Sequence changes in a minibinder against a bacterial glycine cleavage T protein

The target is a bacterial glycine cleavage T protein (aminomethyl transferase).

Target sequence: MRFDHDFLGREALEVEKAAPRRVLRTLVWDAEDVADVYASLFRPGEAYEYMDMPRDQRGFMWADRVTRAGQTVGVATSRGYSYWFRQMLSLSTLDVAASELGTELTVHWGRPGGRQKEIRAVVAAAPYKQDRSRGDLRPR

Starting minibinder sequence: GRLPEDWTRVSIDALPDPDDPDSVIAVVVLENADGRLLALPNPLRGTPDEVLAELKRLGFDSPDVRLFFDDDGRPTRAERV

Folding the sequences together gives this model.
């Protein structure tokens, strides 16, 4: 603000009332809800937006709003499929109040104006079921 | 990556890095003009100053951008003015 707008000076740079503090979690997307997105390709009417299985991500990726009982509690990011766990996973920043492990939340899949799918997702730890190493060498 | 041309707002969640007490993990989510959300695929990692510097390199350092900060001086969001 002080370099862009008229307001109260440096320490008064727009220090807005902060949103609730958030924490980083994994979301485990419900397998049946994910499968229903793909199944929509085979039904009459508008299909849900295609859910790719991203591997080599560059730049900004689509992210998805996360709600609990209709209230926005966070955002799902970095979505990807884990061959090892056979699960669709994402990172998510979540309001602390919605972040207890095992909590069921709703991920909203779909572009604005398109058909929307409510996908159940369960809060898990980040990193997910792994040591702190980056190397996840899953045997088959 | 480059900012989408039509972004309107950015949310930045700068979370403590459990492996480095001087660092944060900053999750960056932007909203485009259609209301769709996009995020960096990997959170930014570093000290708050290093994260702010990277945000500036991404394009949040222009006269038509307003940055917001929390009480600890960490960036929390940006708007296009």
């Amino acid at each position: 603000m002080r370099f862009d707008h008229d307001f109260l000076g440096r320490e008064a740079l727009e220090v807005e009332k902060a949103a609730p503090r958030r924490v980083l979690r994994t979301l485990v997307w419900d397998a049946e809800d994910v499968a229903d997105v793909y199944a929509s390709l085979f039904r009459p009417g508008e299909a849900y937006e295609y859910m790719d299985m991203p591997r080599d991500q560059r730049g900004f990726m689509w992210a998805d709003r996360v709600t609990r009982a209709g209230q926005t509690v966070g955002v799902a990011t970095s979505r990807g499929y884990s061959y090892w766990f056979r699960q669709m996973l994402s990172l998510s920043t979540l309001d602390v109040a919605a972040s207890e492990l095992g909590t069921e939340l709703t991920v909203h899949w779909g572009r604005p104006g398109g058909r929307q799918k409510e996908i159940r997702a369960v809060v898990a730890a980040a990193p997910y079921k792994q040591d702190r190493s980056r190397g996840d060498l899953r045997p088959r | 990556g480059r900012l989408p041309e039509d972004w309107t707002r950015v949310s930045i969640d700068a979370l403590p890095d459990p492996d480095d007490p001087d660092s944060v993990i900053a999750v960056v989510v932007l909203e485009n003009a259609d209301g769709r959300l996009l995020a960096l695929p990997n959170p930014l990692r570093g000290t708050p100053d290093e994260v702010l510097a990277e945000l500036k390199r991404l394009g949040f350092d222009s006269p038509d951008v307003r940055l917001f900060f929390d009480d600890d001086g960490r960036p929390t969001r940006a708007e296009r003015v």

Every statement about binding rests on a prediction, with structures and outcomes alike computed rather than measured.

Trial 1 makes the binder changes L3->M + R66->H + D71->Y, and predicted binding stays about the same. Methionine at loop position 3 lies against target F60, as leucine did. The binder shifts, with position 66 giving up a glancing contact with target F7 and position 71 acquiring one with target D6. The starting sequence remains the working design.

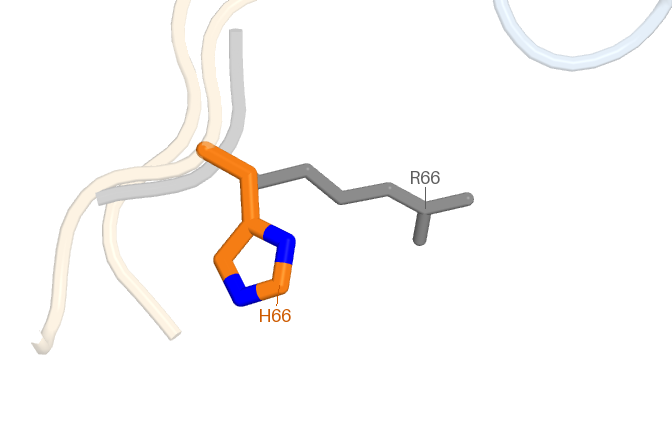
R66->H, with the old binder laid onto the new pose, the old side chain gray and the new one orange; target residues, blue in close-ups, are too distant to be drawn here. Each close-up shows one of several predicted models, with close polar atoms joined by dashes; some don't hold up in repeat predictions, and the text doesn't count them.

Trial 2, G35->L + V65->Y + R66->Y, is predicted to weaken binding greatly and is dropped. Beforehand, binder G35 and R66 only graze target P112 and F7, respectively, and V65 has no lasting contact. The variant cannot be placed reliably on the target. Bulky side chains may fit these strand positions poorly, but no single change can be blamed.

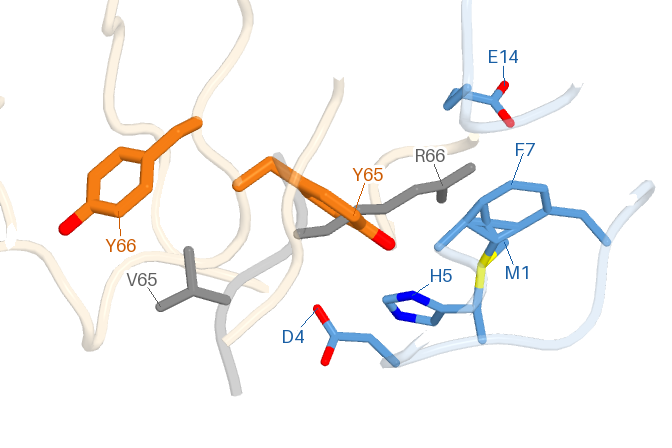
V65->Y + R66->Y, with the variant laid onto the earlier pose near target M1, D4, H5, F7 and E14.

In trial 3, binder F60->L is expected to help, and it enters the working design. Neither side chain at this loop position holds a steady target contact in this comparison. The pose moves and binder P41 leaves target M61, so the contacts do not explain the gain.

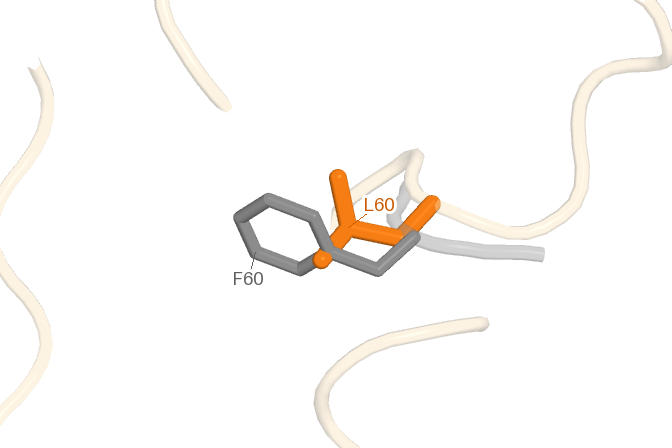
Binder F60->L, with no target residue near enough to be drawn.

Trial 4 tests F68->I, and predicted binding is much weaker. Phenylalanine in the binder's fifth strand rests on target A12, whereas isoleucine has no stable partner and the binder repositions. The shorter, branched side chain may lack the ring's reach or support the fold differently. F68 is kept.

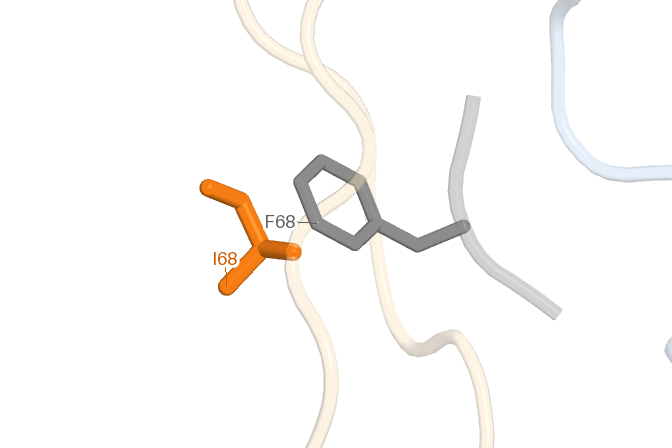
F68->I, with the old binder laid onto the new pose and no target residue within drawing distance.

Trial 5, R9->M + R36->Y + P41->A, is predicted to strengthen binding. Position 9 has no steady target contact either way. Y36 preserves packing with target W62, R111 and P112, shedding both a salt bridge to target E49 and a like charge beside R111. In the loop after the third strand, A41 retains a backbone hydrogen bond to target S78, packs against Q57, R58 and M61, and adds a backbone-to-backbone hydrogen bond with G59. Alanine has the amide hydrogen that proline lacks, which may favor this pairing, although its contribution is not isolated. As the pose adjusts, the binder gains contacts with target E16 and K17 and loses some with F60. All three changes are carried forward.

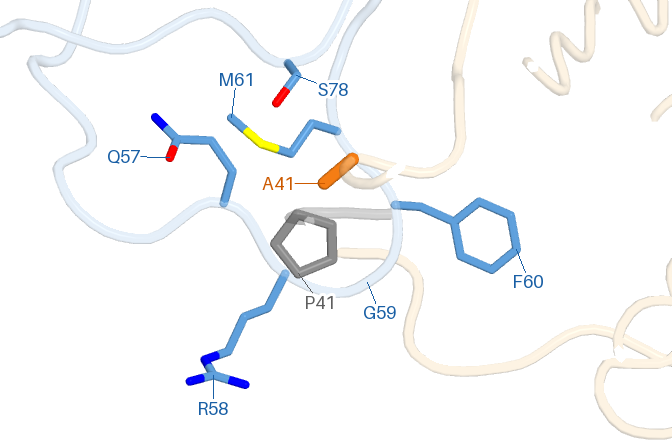
P41->A beside target Q57, R58, G59, F60, M61 and S78.

Trial 6 introduces P48->S, with little effect on predicted binding. Proline in the binder's helix touches target E14; serine hydrogen-bonds to that glutamate and also meets target R10 and L13. The added contacts bring no clear advantage, and P48 stays.

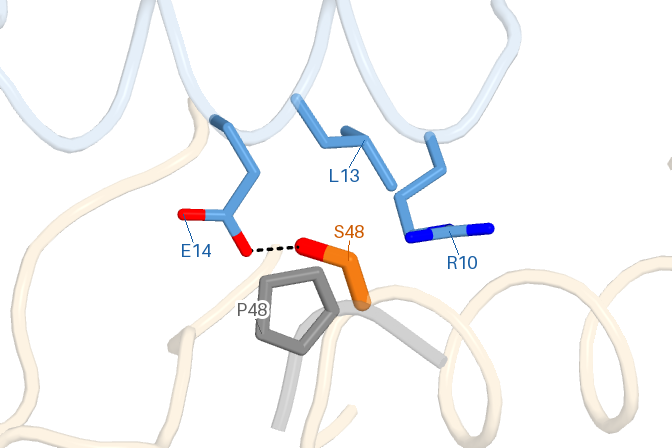
P48->S beside target R10, L13 and E14.

In trial 7, W7->F + Y36->R + N42->R is predicted to boost binding. Binder F7 settles against target W62, where tryptophan had no steady contact, and binder R2 joins it. R36 packs much as tyrosine did, although it and R2 bring positive charge near target R111. Position 42 loses its hydrogen bond to the backbone of target Q57, and binder D13 loses one to target T93. Added packing around W62 may outweigh these costs, but the changes are only tested together. All join the working design.

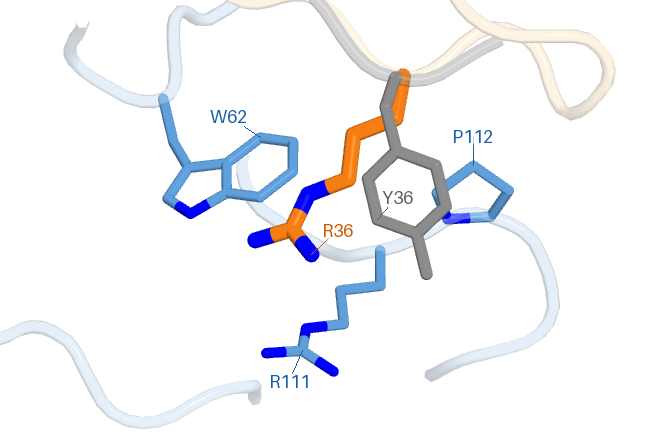
Y36->R beside target W62, R111 and P112.

Trial 8, P48->T + L52->R + P63->D, is expected to hurt severely and is discarded. In the working design, L52 lies against target L8, G9, R10 and L13, P48 against target R10 and E14, and P63 against target F3. None of the replacements keeps a steady contact, and the binder moves. Introducing charges against this partly hydrophobic surface, including an arginine near target R10, is a plausible cause.

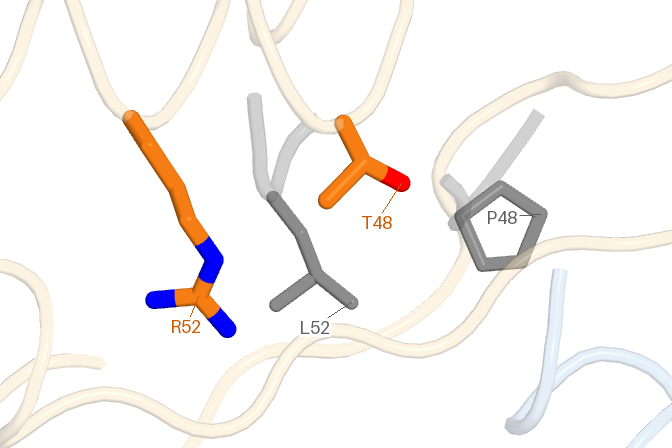
P48->T + L52->R, with the old binder laid onto the new pose and no target residue close enough to show.

With R36->M in trial 9, predicted binding is essentially unchanged. Methionine still meets target W62 and R111 but no longer P112, and the neighboring like charge is gone. This suggests that repulsion from R111 is a small burden, or that relieving it is offset by lost packing. Arginine is retained.

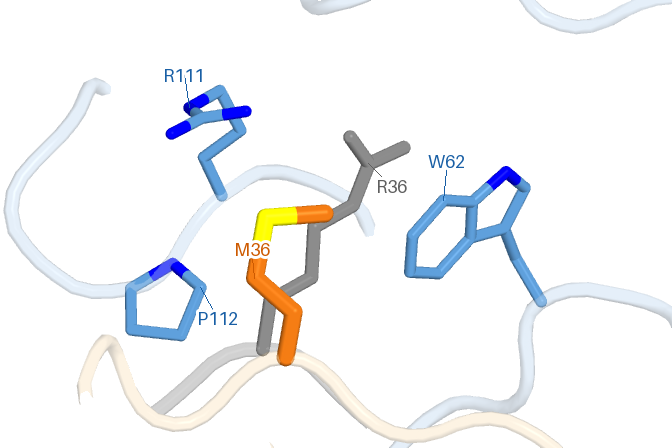
R36->M beside target W62, R111 and P112.

Trial 10, R36->F + D61->A + G73->V, is predicted to diminish binding sharply and is not adopted. F36 keeps arginine's packing partners, position 61 still grazes target L8, and position 73 loses only a faint contact with target W62. The pose shifts, parting binder R2 from target W62 and binder D34 from target P112. Contacts at the changed positions explain little; valine may disturb a loop shape that needs glycine.

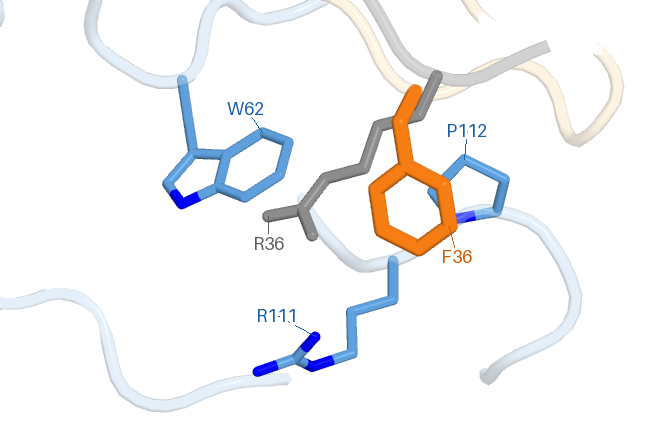
R36->F beside target W62, R111 and P112.

Trial 11 combines S23->E + V27->H + L67->I, and predicted binding is stronger. In the second strand, the larger histidine reaches target L24 while keeping valine's contact with target T93. E23 brushes the oppositely charged target K17, and I67 takes over leucine's place against target F60. Elsewhere, binder M9 and I12 gain packing with target F3, and binder D13 recovers its hydrogen bond to T93. The benefit may be shared among these changes, and all three pass into the working design.

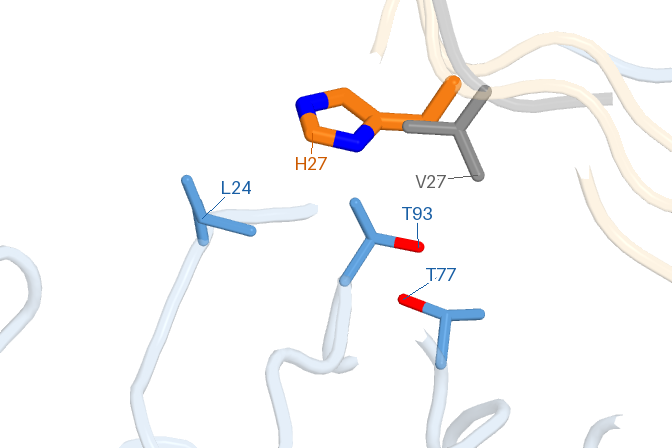
V27->H beside target L24, T77 and T93.

Trial 12, L30->M, is expected neither to help nor to hurt. Both side chains extend from the second strand onto target F60, suggesting that either hydrophobic shape suits the ring. The working design keeps leucine.

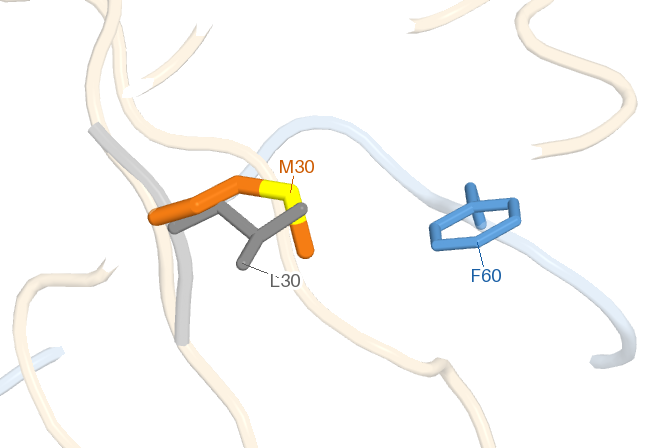
L30->M beside target F60.

In trial 13, L55->I is predicted to weaken binding. Either residue only skims target L8, yet the pose changes: binder M9 and I12 trade target F3 for L8 and L13, and binder R2 leaves target W62. Isoleucine branches close to the backbone and may alter how the binder's helix packs, acting on the interface indirectly. L55 stays.

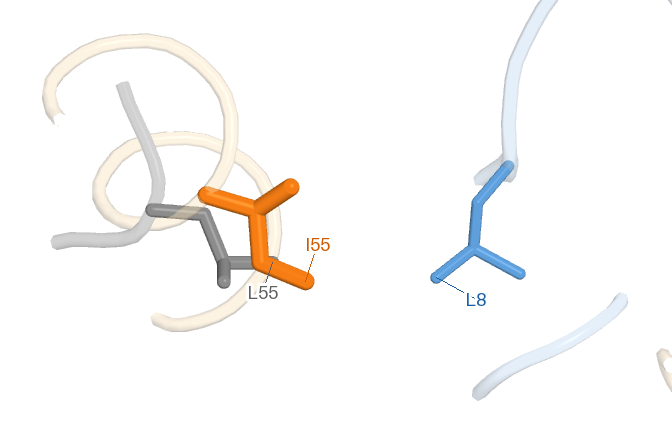
L55->I beside target L8.

Trial 14, V10->L + D13->E + R42->K, leaves predicted binding about level and is not carried forward. E13 preserves the salt bridge to target R22 and the hydrogen bond to the backbone of target M1, but not the bond to T93. Position 10 remains marginal. Binder R42, which by now touches target R58 and bonds to the Q57 backbone, gives way to a lysine that scarcely reaches target G59. Those lost contacts appear dispensable in this combination.

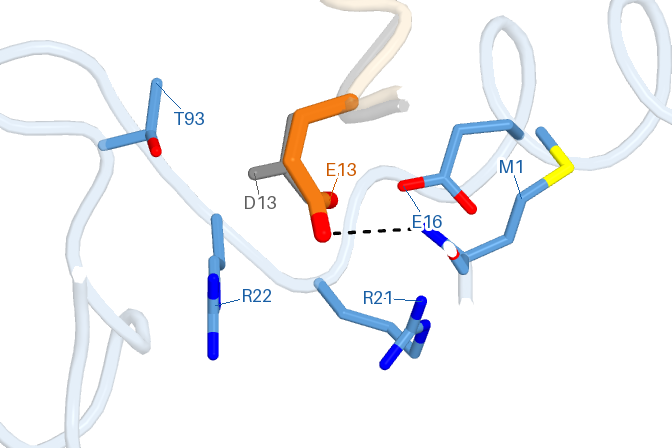
D13->E beside target M1, E16, R21, R22 and T93.

After E23->D + L38->F + I67->E in trial 15, predicted binding is far weaker. Position 23 still brushes target K17. F38 holds on to target F60 and W62 but loses M61, while E67 gives up target F60. The binder shifts, and its R2 and F7 also leave W62. A carboxylate probably suits the aromatic surface poorly, and the larger ring at 38 may crowd it; the trial cannot separate these effects. The changes are rejected.

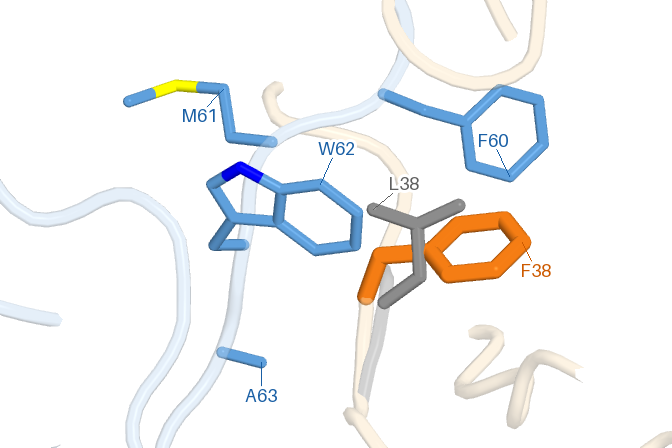
L38->F beside target F60, M61, W62 and A63.

Trial 16 makes A78->Q, with no appreciable difference in predicted binding. Glutamine in the sixth strand contacts target F60 as alanine does, so there appears to be room for a longer polar side chain. Contacts elsewhere are gained at target F3 and lost at Q57, R58 and W62. Alanine is kept.

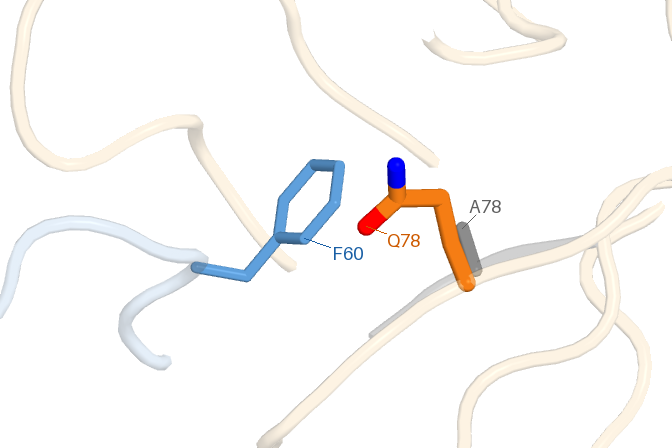
A78->Q beside target F60.

The best design overall is the one from trial 11, which differs from the start by W7->F + R9->M + S23->E + V27->H + P41->A + N42->R + F60->L + L67->I. Its predicted binding is far stronger than that of the starting design, and its interface is modelled with confidence.

Final minibinder sequence: GRLPEDFTMVSIDALPDPDDPDEVIAHVVLENADGRLLALARPLRGTPDEVLAELKRLGLDSPDVRIFFDDDGRPTRAERV

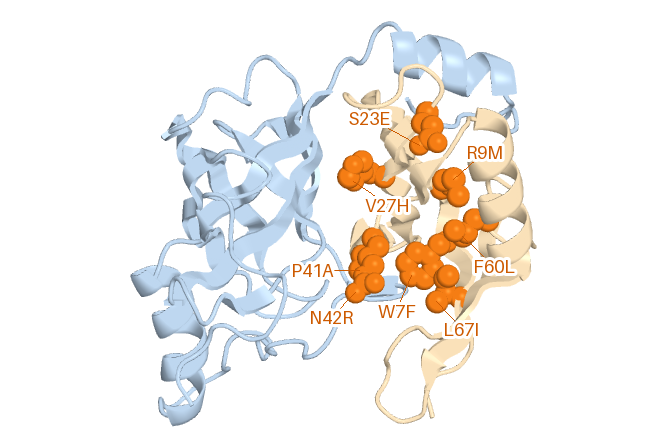
The final complex, with the target pale blue, the binder pale orange and side chains that differ from the start as orange spheres.

The predictions favor a binder whose L37, A39 and A41 pair backbone to backbone with target A63, M61 and G59, with alanine probably suiting position 41 better than proline. Around this pairing they favor hydrophobic cover: binder L30, L38, L40, L60 and I67 on target F60, and binder F7, L38 and F69 on target W62. A second nonpolar patch sets binder M9 and I12 against target F3, and binder L52 against target L8 and L13. An acidic residue at binder position 13 pairs with target R22, and histidine at 27 spans target L24 and T93.

Binder positions 30 and 36 tolerate methionine, 48 serine and 78 glutamine, without predicted gain. The predictions disfavor isoleucine in place of binder L55 or F68, modest as those changes look. With less certainty, because the changes come in groups, they also argue against charges at 52, 63 and 67, bulky replacements for G35 and G73, and aromatic rings at 38 and 65.